The starting design is a 75-residue minibinder whose two helices, joined by an aspartate-rich loop, lie against a largely hydrophobic surface of a bacterial DUF4334 domain-containing protein. All structures and outcomes described here are computed predictions, and none has been tested experimentally.

Target sequence: MAKRTLKDLAGLSTAELEKIFSAGKTPDFEKLNGWEFKGYNVPFFAKLLGIKKFKKGFYLRDGEPRGYNIPIYQNSIDEPWRCRPVDHNPKRFGFYSVKVVKSGELESKEPGALILNYADGKNLPWEGSFLRDYLKQVDPDNDDLFLGKAYSAVGPFRIMPSFFILERDRQAPTPVQEK

Starting design: DEKKLIRALILLAALQMKLSMLSYAIYARDDDDDDDDDDDDDDDEKMEEKMSKIFSAIQKLMDKLQKKLAKLQKA

The predicted pose of the binder on its target:
Amino acid sequence: MAKRTLKDLAGLSTAELEKIFSAGKTPDFEKLNGWEFKGYNVPFFAKLLGIKKFKKGFYLRDGEPRGYNIPIYQNSIDEPWRCRPVDHNPKRFGFYSVKVVKSGELESKEPGALILNYADGKNLPWEGSFLRDYLKQVDPDNDDLFLGKAYSAVGPFRIMPSFFILERDRQAPTPVQEK
Amino acid sequence: DEKKLIRALILLAALQMKLSMLSYAIYARDDDDDDDDDDDDDDDEKMEEKMSKIFSAIQKLMDKLQKKLAKLQKA
Repeated sequence: MAKRTLKDLAGLSTAELEKIFSAGKTPDFEKLNGWEFKGYNVPFFAKLLGIKKFKKGFYLRDGEPRGYNIPIYQNSIDEPWRCRPVDHNPKRFGFYSVKVVKSGELESKEPGALILNYADGKNLPWEGSFLRDYLKQVDPDNDDLFLGKAYSAVGPFRIMPSFFILERDRQAPTPVQEK
Repeated sequence: DEKKLIRALILLAALQMKLSMLSYAIYARDDDDDDDDDDDDDDDEKMEEKMSKIFSAIQKLMDKLQKKLAKLQKA
């Protein structure tokens, strides 16, 4: 049976993505650690930001799960994800902590997700410290495909949700250096 | 009312996001040693001060609005 891909999800409606996200499985961080993933913002979020493509990567710092983003030269979904400035030495920014959503947290309607919390990444407000991404595995037997739901945090509220998609790409080519 | 507060928060969050994207676009460029090396770092410090003031004002307003929203939802 053919596995679903990033492109398959990119063509779905928000309502379809909501159903998939709700049914998603908690990602296993051990399988994320040390890998980089192609990222794609669905049309609404892409239109708002002017950015369709990015990458995310995950790593451990002193045993703690963390991650980052990589800027990508923008091109069509059918073209390669090319890192800025170059693939073998990408820029990394927008660092975050990674934790399983706990019962009773502010976004309790996202149970079973990993939260990517940019407030824990030494990001200035204009670097997106207000962002909270919630990540789930789309199909239980496909460790290569994930659906994310990005919110803006305002006190106890999480507003303006938007979907993005991650698909496994490669092991990180260089060690992570935090700022 | 509650709907007006939610709409205001969404508009401010969208503004905050767009301003962050402008900052991201600057960071994502490949800088070269031959870029304008302004004689003085004064302009960079004033840009950061302006960004800090703008984001502080946005976040203070969003905080006031979310507190009002929280009260309405408890009532």

The first helix runs from the target's Ile159 and Met160, past Phe130 and Leu49, to Pro71 and Phe93. The second passes the target's Pro125, Val154 and Phe157, and both helices touch its Trp126.

After substitution of glutamate 48 to methionine and glutamine 59 to glutamate, both in the second helix, the binder is predicted to lose affinity relative to the starting design. Met48 packs against the target's Trp126, which glutamate only grazed, and Glu59 still rests on the target's Pro125. A charge beside that nonpolar ring may be costly, but the binder's Ala13 and Met17 also lose packing, so the cause is uncertain. Neither substitution is kept.

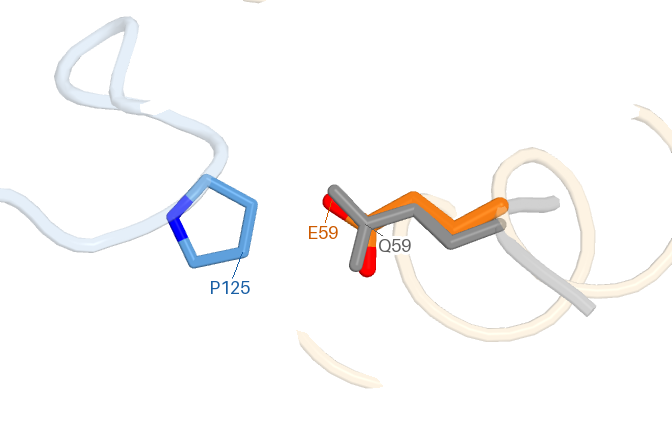
Glutamine 59 to glutamate beside the target's Pro125, with the old side chain gray, the new one orange and target residues blue. Each close-up shows one of several predicted models, with close polar atoms joined by dashes; a bond that most other predictions lack is treated as absent in the text.

For this binder, alanine 13 to asparagine with glutamine 66 to alanine is predicted to help binding. In the first helix, Asn13 retains the packing on the target's Ile159 and Met160, and its small amide adds a hydrogen bond to Ser152. In the second, Ala66 keeps the target's Phe157 but loses Val154. The hydrogen bond is a plausible cause, though not isolated, and the pair becomes the best design so far.

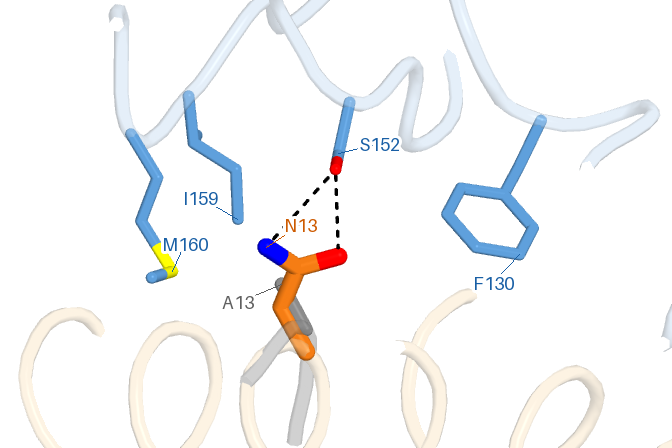
Alanine 13 to asparagine, with the target's Phe130, Ser152, Ile159 and Met160.

Together, glutamine 16 to arginine, glutamate 48 to methionine, methionine 51 to glutamine and phenylalanine 55 to valine seem to enhance predicted affinity. Arg16, in the first helix, still lies on the target's Phe130 and now donates a hydrogen bond to the backbone of Ala153. In the second helix, Gln51 gives up the target's Trp126, while Met48 and the smaller Val55 maintain their positions' packing. All four are carried forward, and their shares of the gain cannot be separated.

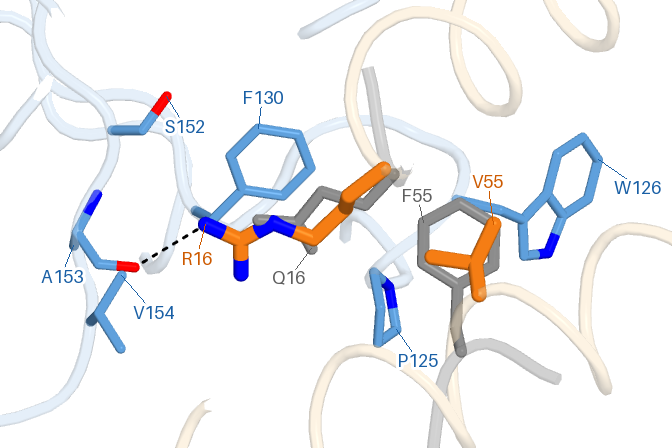
Phenylalanine 55 to valine and glutamine 16 to arginine, with the target's Pro125, Trp126, Phe130 and Ala153.

If methionine 17 to phenylalanine and methionine 21 to arginine are introduced, the best design so far is expected to remain much the better binder. Phe17 trades the target's Phe45 for Ile51, and Arg21 adds a hydrogen bond to the backbone of the target's Leu49. A rigid ring and a charge probably suit this hydrophobic patch less well than flexible methionines do.

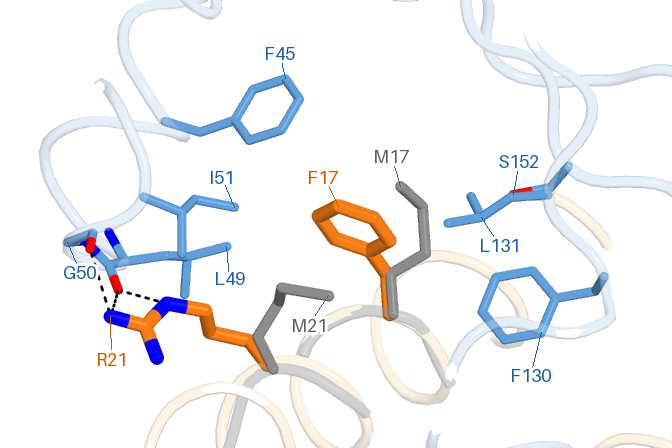
Methionine 17 to phenylalanine and methionine 21 to arginine, with the target's Phe45, Leu49, Ile51 and Phe130.

The arginine 16 to leucine variant is predicted to bind far worse. Leucine preserves the packing on the target's Phe130 but cannot hydrogen-bond to the Ala153 backbone. The position appears to want a long side chain with a polar tip, and arginine stays.

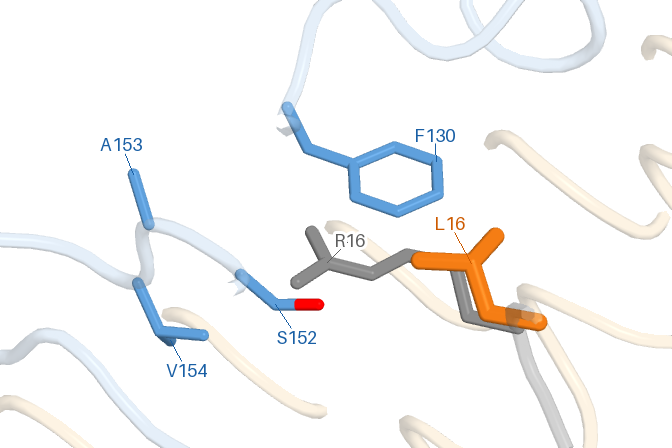
Arginine 16 to leucine, with the target's Phe130, Ser152, Ala153 and Val154.

Asparagine 13 to arginine, compared with the best design so far, is predicted to reduce affinity greatly. The binder can no longer be placed reliably on the target. Alanine and asparagine both fit against the target's Ile159 and Met160, which suggests that arginine is too large or too highly charged for this spot.

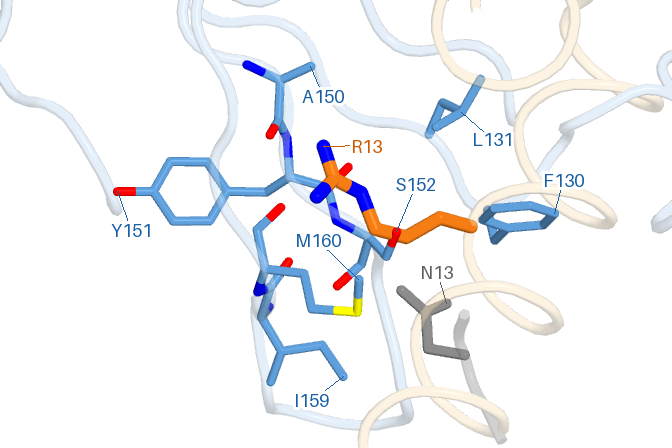
Asparagine 13 to arginine, overlaid on the earlier design's pose, with the target's Ser152, Ile159 and Met160.

After aspartate 31 to histidine, valine 55 to alanine, glutamine 59 to leucine and alanine 66 to glutamate, the binder shows a large predicted loss in affinity. Its position on the target becomes uncertain. Ala55 offers less surface to the target's Pro125 and Trp126, and Glu66 would bring a charge to its nonpolar Val154 and Phe157, but no single substitution can be blamed.

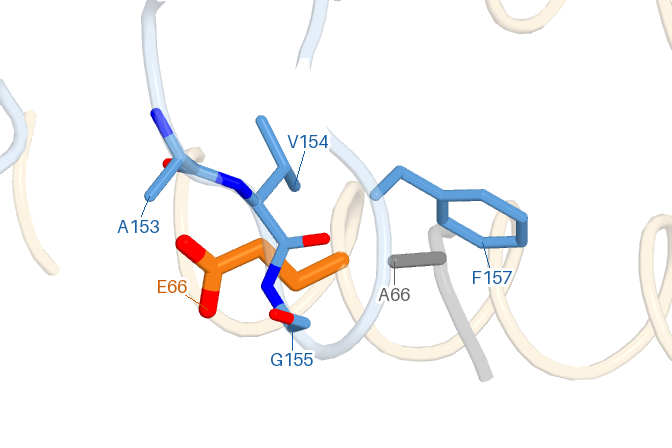
Alanine 66 to glutamate, overlaid on the earlier design's pose, with the target's Val154 and Phe157.

For this binder, combining asparagine 13 to isoleucine, serine 20 to valine, tyrosine 24 to methionine and alanine 66 to isoleucine is expected to hinder binding severely. No dependable arrangement of the complex emerges. The nonpolar side chains at 13 and 20 cannot reproduce the hydrogen bonds to the target's Ser152 and Trp126 backbone, which may contribute.

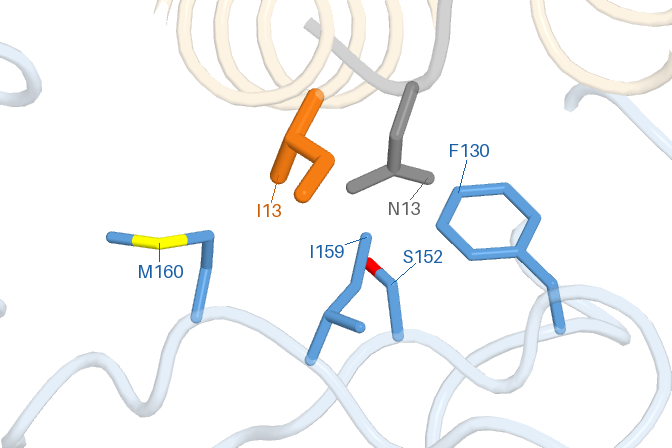
Asparagine 13 to isoleucine, with the target's Phe130, Ser152, Ile159 and Met160.

Tyrosine 24 to isoleucine seems to leave predicted affinity intact. This first-helix residue keeps the target's Phe93 but loses Ile51 and Pro71, while the binder's Lys18 gains a hydrogen bond to the target's Leu48 backbone and Asp30 reaches its Pro85. The aromatic ring appears dispensable, although without a gain tyrosine is retained.

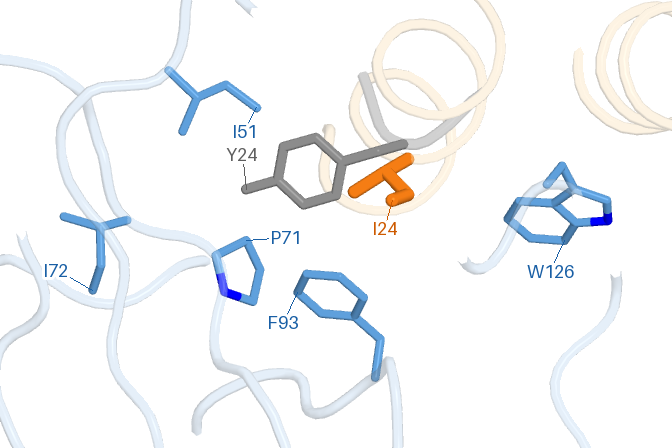
Tyrosine 24 to isoleucine, with the target's Ile51, Pro71 and Phe93.

If lysine 18 to arginine and serine 52 to glutamate are introduced, the best design so far is expected to be roughly matched. Arg18 exchanges packing on the target's Leu48 for a hydrogen bond to its backbone, and Glu52 adds one to the target's Trp126. Such bonds may merely replace those made with water, and the pair is not adopted.

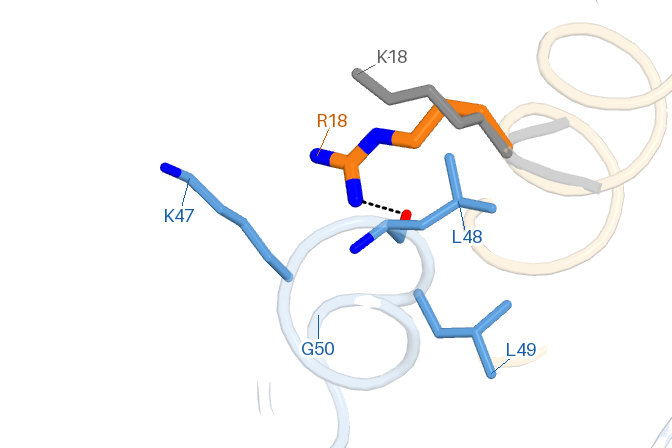
Lysine 18 to arginine, with the target's Lys47, Leu48 and Leu49.

The variant with asparagine 13 to tyrosine, serine 52 to phenylalanine, valine 55 to glutamate and methionine 62 to tyrosine is predicted to bind far worse. It finds no well-defined position. Rings could crowd the sites at the target's Ser152, Trp126 and Val154, and Glu55 would put a charge against its Pro125, but these effects are confounded.

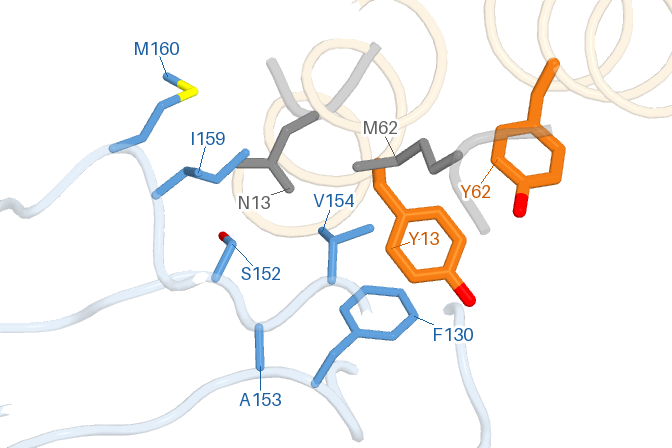
Asparagine 13 to tyrosine and methionine 62 to tyrosine, with the target's Ser152, Val154, Ile159 and Met160.

Asparagine 13 to isoleucine, methionine 21 to valine, aspartate 31 to glutamate and alanine 70 to asparagine, compared with the best design so far, are predicted to reduce affinity sharply. The placement is again unreliable. Ile13 cannot hydrogen-bond to the target's Ser152, Val21 may fall short of its Leu49, and Asn70 brings a polar group to its Phe157; any of these could matter.

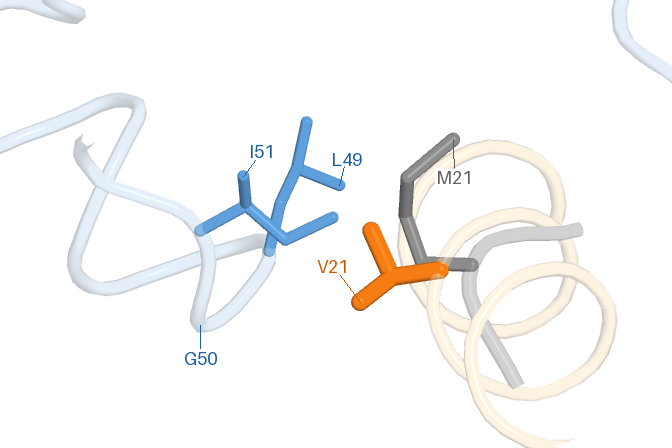
Methionine 21 to valine, overlaid on the earlier design's pose, with the target's Leu49, Gly50 and Ile51.

After tyrosine 24 to asparagine and aspartate 31 to tryptophan, the binder shows approximate parity in predicted affinity. Like isoleucine before it, Asn24 holds only the target's Phe93. At the end of the first helix, Trp31 packs on the target's Pro85, whereas aspartate just brushed Lys91. Position 24 again looks tolerant, though the tryptophan could be compensating, and neither is kept.

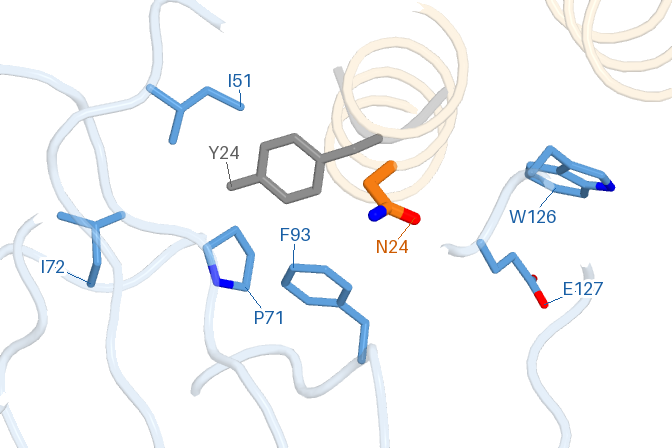
Tyrosine 24 to asparagine, with the target's Ile51, Pro71 and Phe93.

For this binder, serine 52 to asparagine is predicted to help binding. Serine packed on the target's Trp126, yet asparagine makes only glancing contact with it and Leu124. The binder's Tyr27 gains contact with that tryptophan as Val55 loses it. These contacts do not clearly explain the improvement, but Asn52 joins the best design so far.

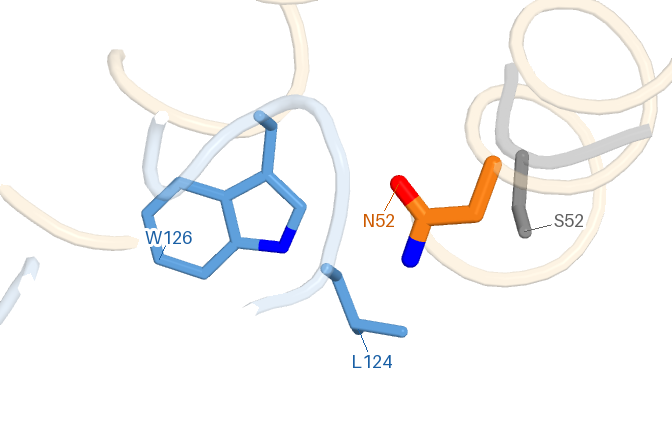
Serine 52 to asparagine, with the target's Leu124 and Trp126.

Methionine 21 to arginine, now alone, seems to diminish predicted affinity greatly. Methionine lay on the target's Leu49 and Ile51, whereas the variant has no credible binding position. The likely reason is the cost of burying a charge among aliphatic side chains, which would also fit the earlier paired substitution.

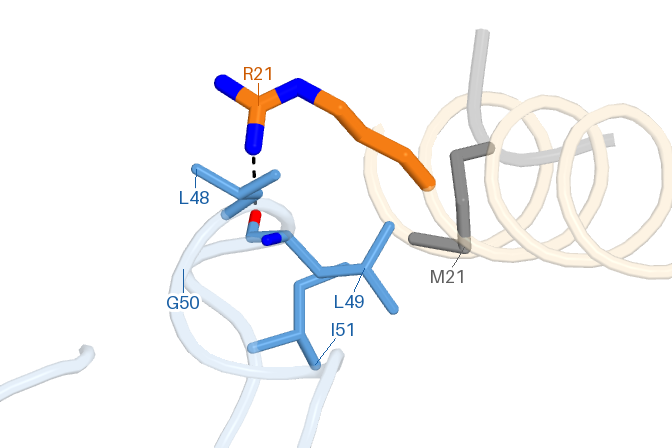
Methionine 21 to arginine, with the target's Leu48, Leu49 and Ile51.

If arginine 16 to leucine is made in the design carrying Asn52, the best design so far is expected to remain much the better binder. Contact with the target's Phe130 survives and the hydrogen bond to Ala153 disappears, as before. Packing shifts elsewhere, but the repeated result supports a role for the polar tip.

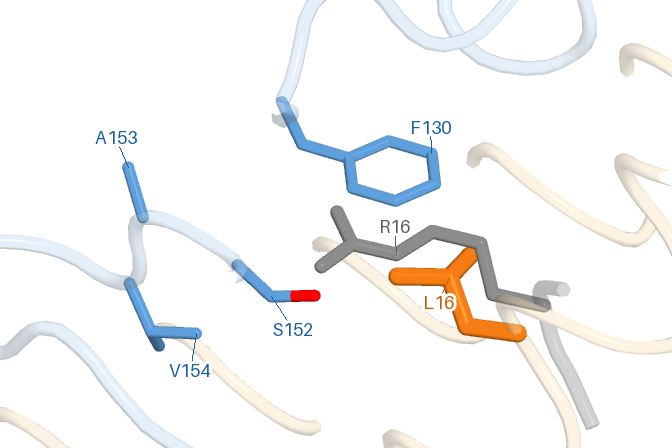
Arginine 16 to leucine, with the target's Phe130, Ala153 and Val154.

The variant with alanine 28 to valine and alanine 70 to leucine is predicted to bind better. Late in the first helix, Val28 keeps its backbone hydrogen bond to the target's Arg84 and adds packing on Arg84 and Pro71. Late in the second, Leu70 covers the target's Pro156 as well as Phe157. The binder's Asp31 also takes over from Asp30 at the target's Tyr73. Larger nonpolar side chains plausibly fill space at both ends of the interface, and both are carried forward.

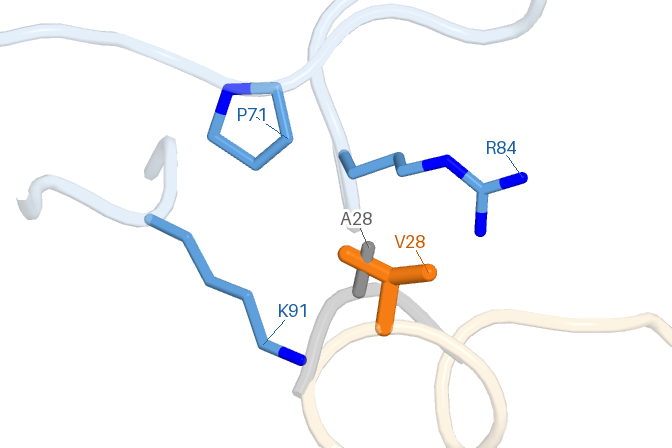
Alanine 28 to valine, with the target's Pro71, Arg84 and Lys91.

Lysine 18 to glutamate, serine 20 to aspartate, tyrosine 24 to leucine and leucine 69 to glutamine, compared with the best design so far, are predicted to reduce affinity greatly. The complex cannot be modelled with confidence. Acidic groups would face the target's Leu48 and Trp126, and an amide its Phe157, so a mismatch in polarity is plausible, though no substitution is isolated.

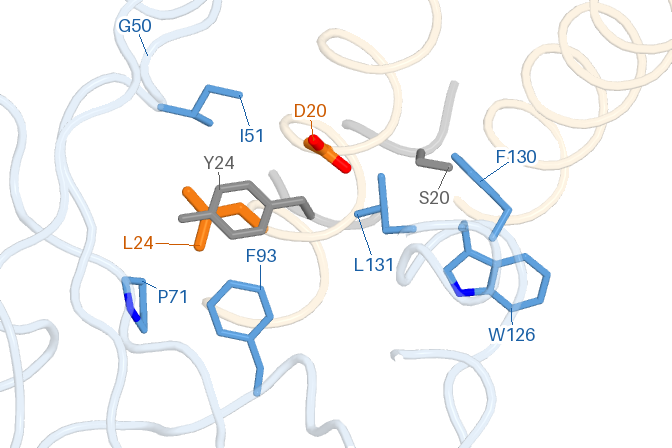
Tyrosine 24 to leucine and serine 20 to aspartate, with the target's Ile51, Pro71, Phe93 and Trp126.

The best design overall is therefore the one that added Val28 and Leu70 to the previously retained Asn13, Arg16, Met48, Gln51, Asn52, Val55 and Ala66. It is predicted to bind far better than the starting design, through a confidently modelled interface.

Final design: DEKKLIRALILLNALRMKLSMLSYAIYVRDDDDDDDDDDDDDDDEKMMEKQNKIVSAIQKLMDKLAKKLLKLQKA

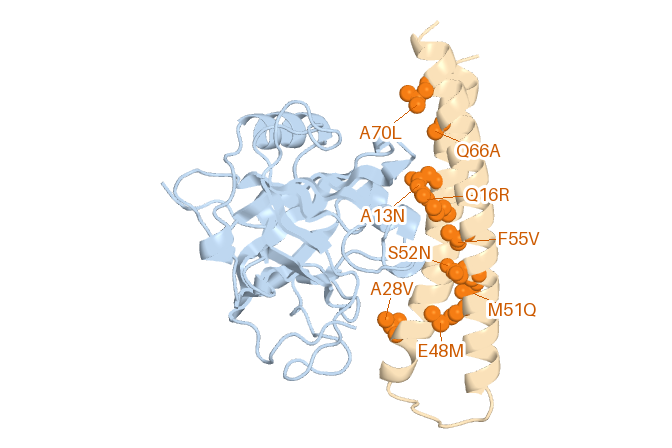
The whole final complex, with the target pale blue, the binder pale orange and side chains that differ from the start as orange spheres.

The predictions favor a binder that covers this target's hydrophobic surface while making a few well-placed polar contacts. The clearest preferences lie in the first helix: a small residue at 13, with asparagine reaching the target's Ser152; arginine at 16, spanning its Phe130 and Ala153 backbone; and methionine at 21, against its Leu49 and Ile51. Position 24 is more forgiving. In the second helix, asparagine is preferred to serine at 52.

Less direct evidence favors methionine at 17, serine at 20, and medium-sized nonpolar side chains at 28, 55, 62, 69 and 70, facing the target's Pro71, Pro125, Val154 and Phe157. In the final model, the binder's Asp31 and Asp32 also form salt bridges with the target's Arg84. The predictions argue against bulky residues at 13, leucine at 16 and arginine at 21, and more tentatively against acidic side chains facing the target's nonpolar rings.